# Mutating a minibinder against a Roseobacteraceae exonuclease domain

The target was an exonuclease domain-containing protein from Roseobacteraceae, possibly a single domain of it.

Target sequence: MPSNLPEIVFLDLEASSLAADSWPIEIGVTWIDETGELVTWSSLIRPHETWPATAGSHESEAVHGIPRAGLAHAPAAEDVALEVQFVIDGRLMISDAPAFDTRWLDGLLATAGLARETPVLDFDTAAMRSFQGDALDALYTSLTRRRAPHRAGLDSRRLARAWWRGTVAAPVDEPGRR

Starting minibinder, 66 residues: MTDEQLQEKFEELKEILDEHPNIVPGSHRDYVEGLVDRYEFVADMSDDDKDMLRMIYYKAKFNLNA

Predicted complex (target, then binder):
Amino acid sequence: MPSNLPEIVFLDLEASSLAADSWPIEIGVTWIDETGELVTWSSLIRPHETWPATAGSHESEAVHGIPRAGLAHAPAAEDVALEVQFVIDGRLMISDAPAFDTRWLDGLLATAGLARETPVLDFDTAAMRSFQGDALDALYTSLTRRRAPHRAGLDSRRLARAWWRGTVAAPVDEPGRR
Amino acid sequence: MTDEQLQEKFEELKEILDEHPNIVPGSHRDYVEGLVDRYEFVADMSDDDKDMLRMIYYKAKFNLNA
Repeated sequence: MPSNLPEIVFLDLEASSLAADSWPIEIGVTWIDETGELVTWSSLIRPHETWPATAGSHESEAVHGIPRAGLAHAPAAEDVALEVQFVIDGRLMISDAPAFDTRWLDGLLATAGLARETPVLDFDTAAMRSFQGDALDALYTSLTRRRAPHRAGLDSRRLARAWWRGTVAAPVDEPGRR
Repeated sequence: MTDEQLQEKFEELKEILDEHPNIVPGSHRDYVEGLVDRYEFVADMSDDDKDMLRMIYYKAKFNLNA
């Protein structure tokens, strides 16, 4: 078993826009269980009443395909915050856009009076720390095989799959440490 | 991949960046420019430099094909 899998989850969020006042619309978390299976949890997020209504954009909607009206029936932000904090369970988070995902996750958690318990790490930095040589080739070949589908659950799963491919390709005598 | 294969990717990455200088973040482009200044051959690079080259190459190729 690679030594760091129980300690990490892969995170992605989709948001109303890329603007500084944007808010999260979907969150996805994937981890690799003790058998090597990918496990994904995700949720749409009903915008919280304190979030600026003007932060949404048609450009973001065109990318993720989630109309603003569809969010009205999503779970409440504070309920999603409680559930995702439970799902993350104190594990380190890995994201391909850590600055954006940190801001959006913090905004989500704040609706329930919560704060992150762990940092959000950059995927490329974490991969470079954990893998080398042929394992990095396997990881990045998996990651670049398909475009991201721009849905938070599936995007987080794409990261986890790439990580698993690197894990399987790593030599037995180098257990994913650097 | 072998050093010979990585050498081919280093040459390709130079061409990609010459033609598409903004296809990767500026820090990645600057890193590659530093490699070009210091090394003719990837075989002379440290393992860390080789792994950085791998990562930047894959990111550039993904963005080029996007």

The site was largely helical, with acidic Asp124 and Asp137 beside the greasier Met128, Leu136 and Tyr140, and a loop through Gln132 and Gly133. The binder faced it with helix 3, which held every mutated position except the terminal loop residues 1 and 66. All structures and binding effects here were computed, not observed.

## Trial 1: Y58H and K59E

Binder Tyr58 lay against target Tyr140 and hydrogen-bonded to Asp137, while binder Lys59 formed a salt bridge with Asp124. The binder bearing Y58H and K59E was predicted to fall far short of the running best, the starting design. No reliable pose emerged. Glutamate may have repelled Asp124.

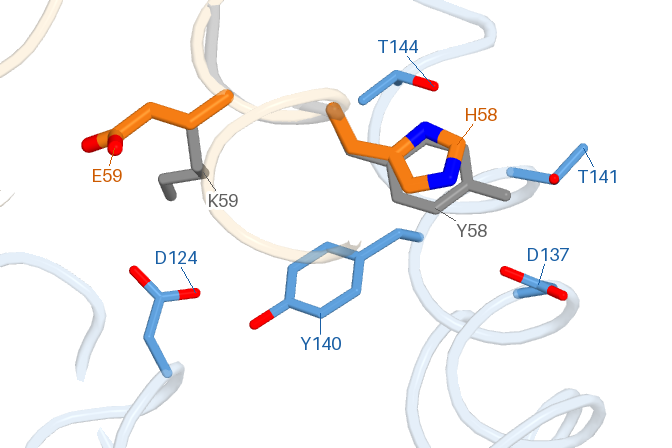
Y58H and K59E on the earlier pose near target Asp124 and Asp137, with old side chains gray, new ones orange and target residues blue. Here and below, any dashes link polar atoms that lie close in one sampled model; some don't hold up in repeat predictions, and the text doesn't count them.

## Trial 2: M1N and M55L

Binder Met1 held target Asp134 and Asp137 through backbone hydrogen bonds, and Met55 nestled against Asp124, Met128 and Tyr140. Given M1N and M55L, the binder was expected to bind much worse. Its placement was uncertain. Branched leucine may have fitted less well than flexible methionine.

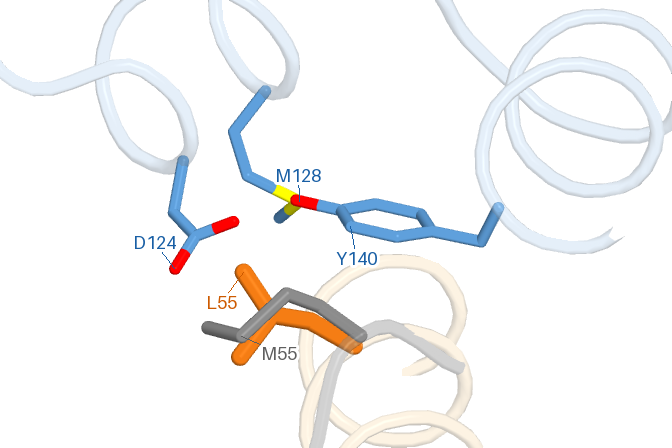
M55L beside target Asp124, Met128 and Tyr140.

## Trial 3: Y58L and K59R

These mutations replaced the binder's partners for target Asp137, Tyr140 and Asp124. The computed verdict was severe impairment, with no dependable pose. Arginine preserved the charge, so losing the tyrosine's ring and hydroxyl, or altering lysine's shape, may have mattered.

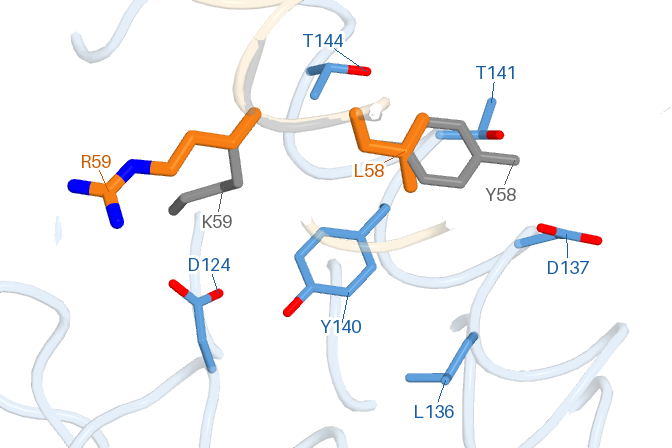
Y58L and K59R on the earlier pose near target Asp124, Asp137 and Tyr140.

## Trial 4: D48E and R54Y

Binder Asp48 grazed target Arg178, while Arg54 rested on Gly133 and paired with Asp137. D48E with R54Y registered a large predicted loss. The binder found no convincing position, plausibly because tyrosine could not replace the salt bridge.

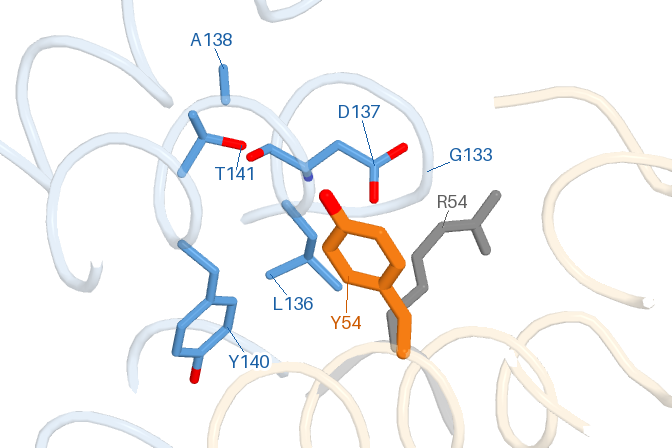
R54Y on the earlier pose near target Gly133 and Asp137.

## Trial 5: D48W and A66M

Binder Asp48 only brushed target Arg178, and Ala66 had no lasting contact. Carrying D48W and A66M, the binder was predicted to bind better, and it became the running best. Trp48 packed against target Met128 and Arg177, while Met66 stayed off the interface. The broad indole probably added buried surface, though neither mutation was tested alone.

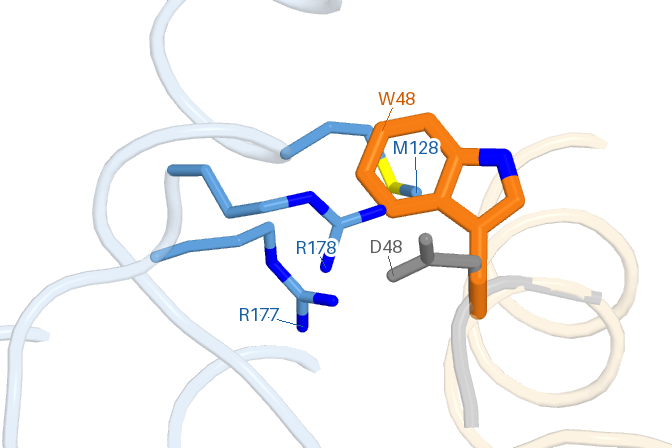
D48W beside target Met128, Arg177 and Arg178.

## Trial 6: W48R and F62R

Binder Trp48 covered target Met128 and Arg177, and Phe62 touched Thr144 and Arg147. With W48R and F62R, modelled binding was compromised. Arg48 lost steady contact. Arg62 reached Leu143 and Thr144 but sat near target Arg158, and binder Arg54 picked up Leu136. Lost aromatic packing and charge repulsion could both have contributed.

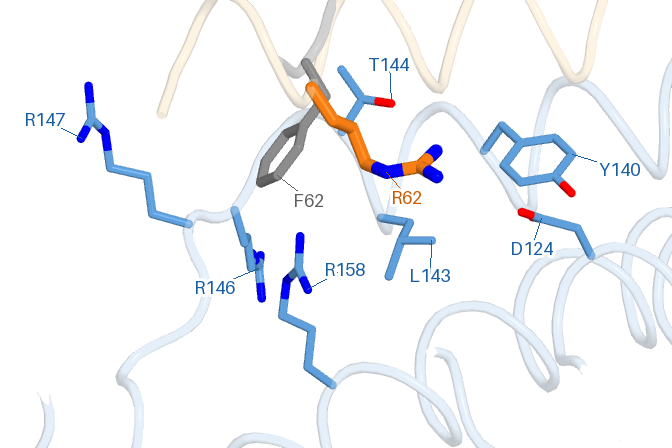
F62R near target Leu143, Thr144 and Arg158.

## Trial 7: D51R and Y58P

Binder Asp51 sat among target Met128, Gln132 and Leu136, bonding to the Gly133 backbone and pairing with Arg177. Tyr58 met Asp137 and Tyr140. The binder bearing D51R and Y58P badly underperformed the running best in prediction, and its pose was unresolved. Arginine may have crowded the site, and proline tends to disrupt helices.

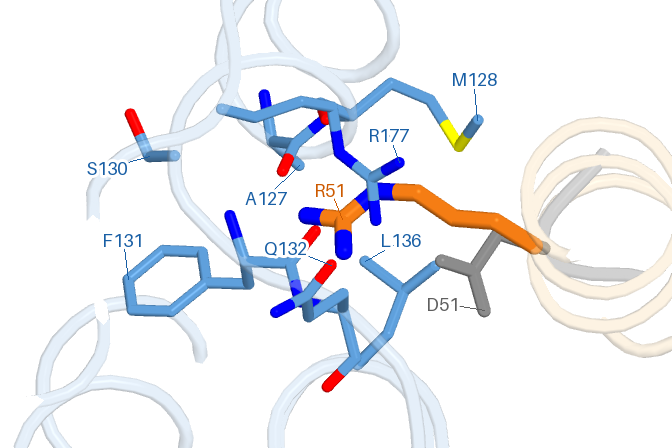
D51R on the earlier pose near target Met128, Gln132 and Arg177.

## Trial 8: M1H and N65R

Binder Met1 engaged target Asp134 and Asp137, while Asn65 skimmed Arg147. Given M1H and N65R, the binder was expected to bind far worse. His1 kept the backbone bonds and added a hydrogen bond to Asp137, Arg65 bonded to the Thr144 backbone, and Arg54 packed against Asp137. Tyr58, however, lost its bond to Asp137. Competition for that carboxylate was possible, but the contacts did not explain so large a drop.

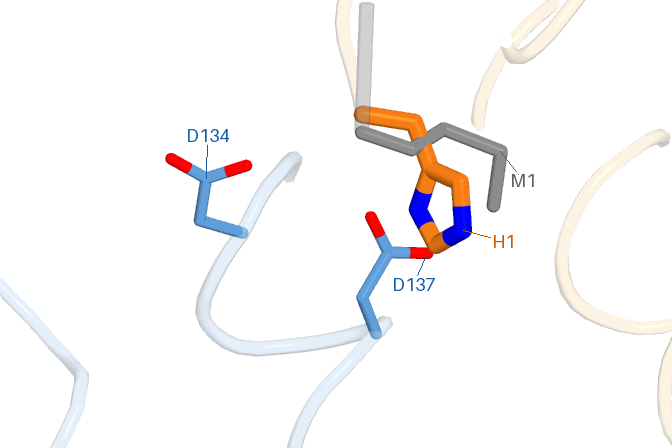
M1H beside target Asp134 and Asp137.

## Trial 9: R54T and Y58A

Binder Arg54 and Tyr58 both gripped target Asp137. With R54T and Y58A introduced, the predicted verdict was heavy impairment. No trustworthy pose remained, probably because the short replacements could reach neither Asp137 nor Tyr140.

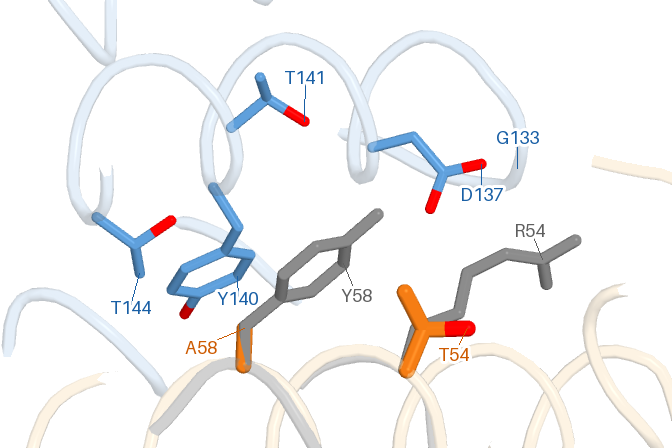
R54T and Y58A on the earlier pose near target Asp137 and Tyr140.

## Trial 10: Y58F and K59E

Binder Tyr58 hydrogen-bonded to target Asp137, and Lys59 paired with Asp124. Y58F with K59E came out as a large computed loss, without a settled pose. Keeping the ring was not enough, and the missing hydroxyl could not be separated from the charge reversal.

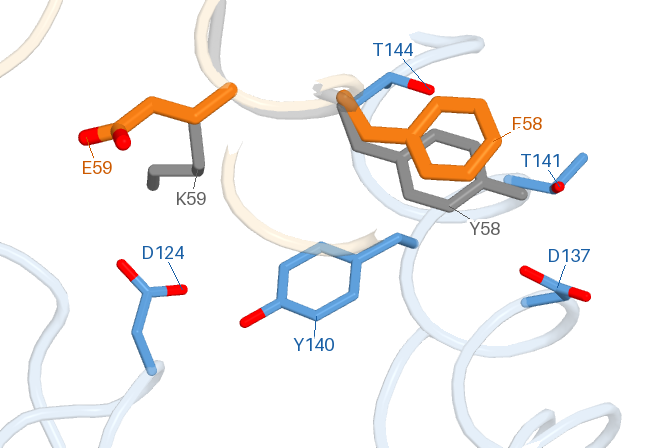
Y58F and K59E on the earlier pose near target Asp124, Asp137 and Tyr140.

## Trial 11: D51F and F62D

Binder Asp51 bonded to the target's Gly133 backbone and Arg177, while Phe62 leaned on Thr144 and Arg147. Carrying D51F and F62D, the binder was predicted to bind much worse and could not be placed reliably. The pair presumably sacrificed polar bonds at one end and aromatic packing at the other.

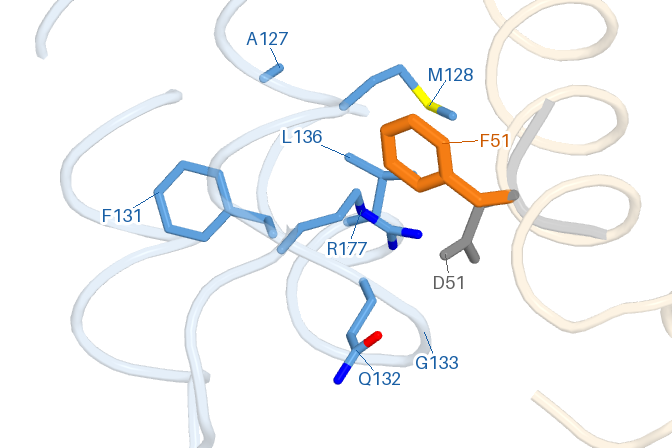
D51F on the earlier pose near target Met128, Gly133 and Arg177.

## Trial 12: D47S and D51N

Binder Asp47 made no stable contact, and Asp51 engaged the target's Gly133 backbone and Arg177. With D47S and D51N, predicted binding improved, giving a new running best. Ser47 hydrogen-bonded to Gln132. Asn51 gave up its predecessor's polar partners for the backbones of Met128 and Phe131, likely because an amide can donate hydrogen bonds to carbonyls. Binder Trp48 traded Arg177 for Arg129, Arg54 gained Leu136, and Phe62 gained Arg146. Credit belonged to the pair.

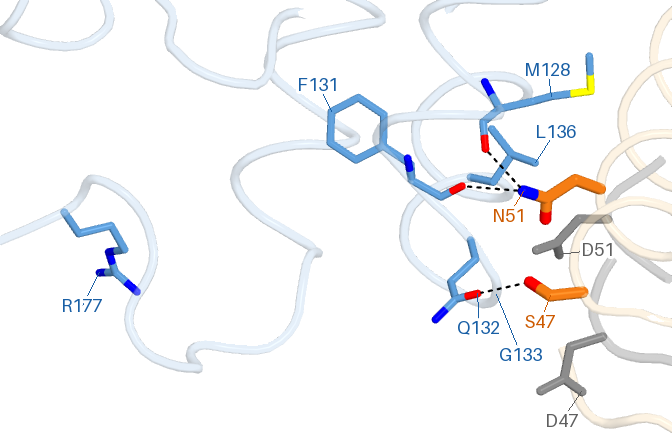
D47S and D51N near target Met128, Phe131 and Gln132.

## Trial 13: W48F and R54I

Binder Trp48 lay on target Met128 and Arg129, while Arg54 spanned Gly133, Leu136 and Asp137. The binder bearing W48F and R54I was predicted to trail the running best by far. Phe48 made no steady contact, and Ile54 kept only Leu136. Binder Met1 also lost its bond to Asp137, and Phe62 lost Arg146. A smaller ring and a missing salt bridge probably loosened the interface.

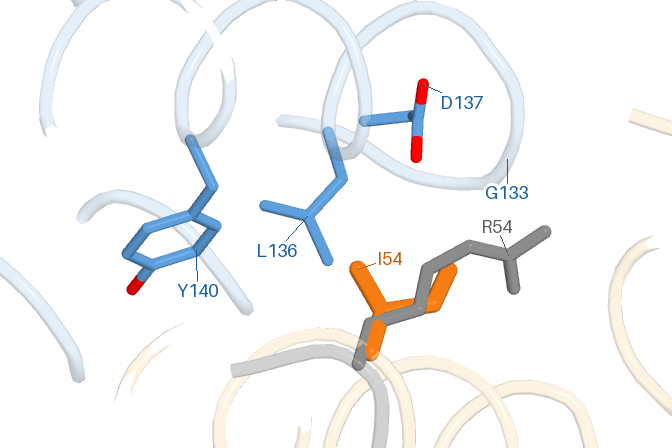
R54I near target Gly133, Leu136 and Asp137.

## Trial 14: Y58H and K59Y

Binder Tyr58 met target Asp137 and Tyr140, and Lys59 paired with Asp124. Given Y58H and K59Y, the binder was expected to bind considerably worse. His58 still bonded to Asp137 and touched Tyr140. Tyr59 hydrogen-bonded to Asp124 and packed against Tyr140, Leu143 and Thr144. The added packing apparently could not offset the lost salt bridge, the smaller ring at 58, or both.

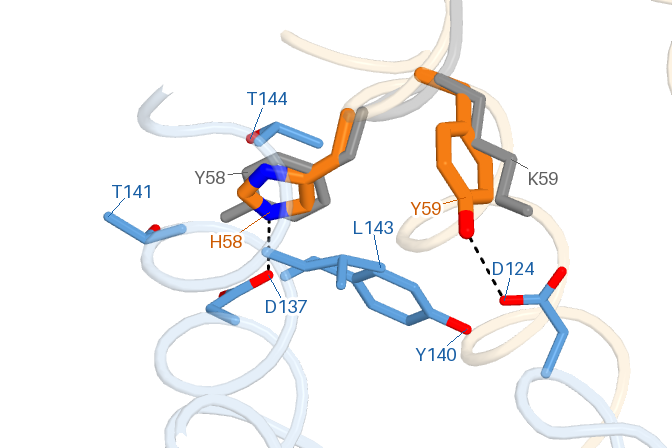
Y58H and K59Y near target Asp124, Asp137 and Tyr140.

## Trial 15: M55W and K59R

Binder Met55 fitted among target Asp124, Met128 and Tyr140, beside the Lys59 salt bridge. For M55W with K59R, the modelled verdict was severe impairment, with no credible pose. Tryptophan may have been too bulky, although arginine could not be cleared.

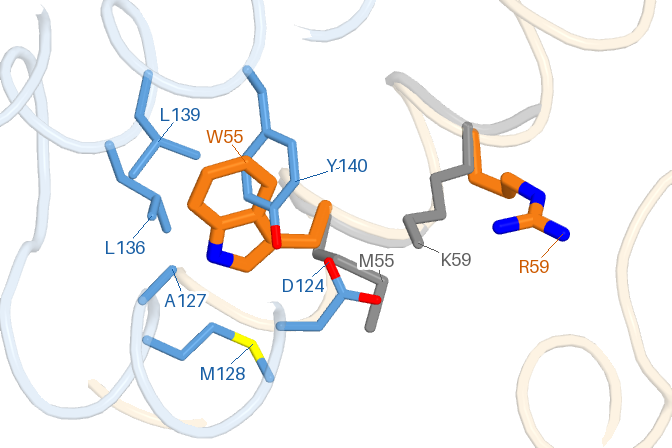
M55W and K59R on the earlier pose near target Asp124, Met128 and Tyr140.

## Trial 16: M1H and W48M

Binder Met1 bonded to target Asp134 and Asp137, and Trp48 covered Met128 and Arg129. M1H with W48M registered a large predicted loss. His1 only grazed Asp134, and Met48 had no persistent contact, suggesting that both footholds had slipped.

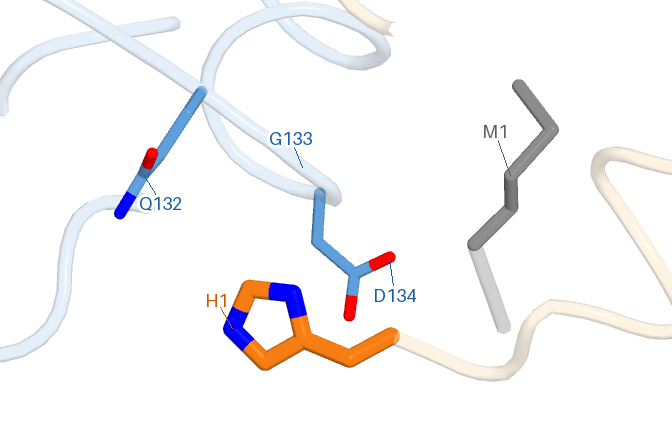
M1H near target Gly133 and Asp134, with the old binder laid onto the new pose.

## Trial 17: W48M and R54S

Binder Trp48 rested on target Met128 and Arg129, and Arg54 paired with Asp137. Carrying W48M and R54S, the binder was predicted to bind far worse. Its pose was doubtful, plausibly because indole packing and a salt bridge were removed together.

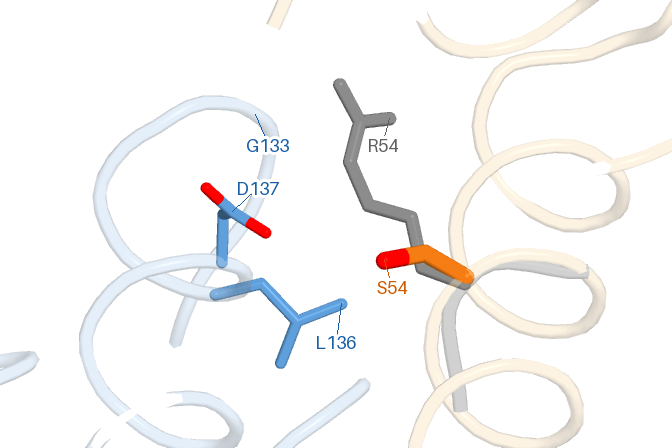
R54S near target Gly133, Leu136 and Asp137.

## Trial 18: S47H and M52V

Binder Ser47 hydrogen-bonded to target Gln132, and Met52 touched Met128. With S47H and M52V, predicted binding was essentially untouched, and the running best stood. His47 kept the bond and packed against Gln132, while Val52 still met Met128. Each replacement seemed able to do its predecessor's job.

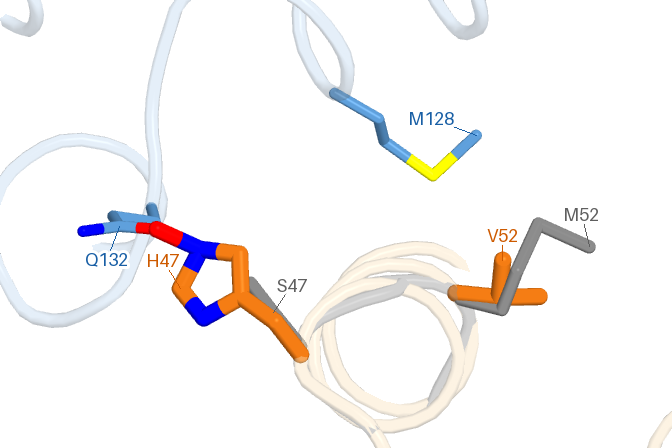
S47H and M52V beside target Met128 and Gln132.

## The final design

The overall best came from trial 12 and carried D47S, D48W, D51N and A66M. It was predicted to bind far better than the start, with a confidently modelled interface.

Final sequence: MTDEQLQEKFEELKEILDEHPNIVPGSHRDYVEGLVDRYEFVADMSSWDKNMLRMIYYKAKFNLNM

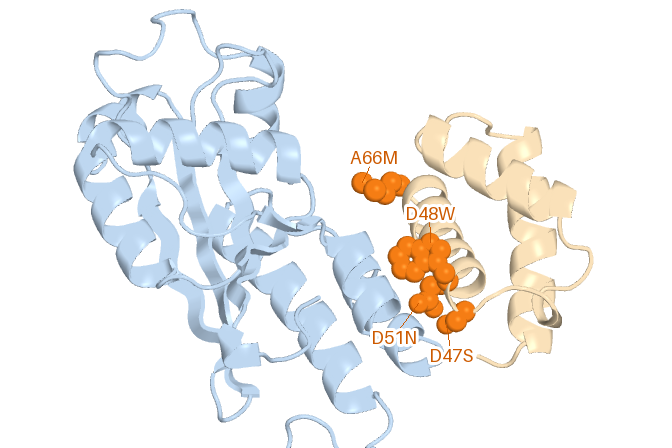
The final complex, with the target pale blue, the binder pale orange and side chains that differ from the start as orange spheres.

## What this target wants

The predictions favored a helix that answered the target's aspartates: binder Arg54 and Tyr58 at Asp137, Lys59 at Asp124, and the Met1 backbone at Asp134 and Asp137. They also favored large or flexible packing residues, with Trp48 and Met55 on target Met128 and Phe62 near Thr144. Toward the target's loop, a small amide at binder position 51 and a hydrogen-bonding residue at 47 suited the site. Position 52 tolerated a smaller hydrophobic side chain.

The predictions disfavored replacing Met1, Trp48, Arg54, Met55, Tyr58 or Lys59, even with similar residues, as well as bulk at 51 and charge at 62. Extra contacts did not guarantee better predicted binding. Because every trial paired mutations, these single-position preferences remained inferences.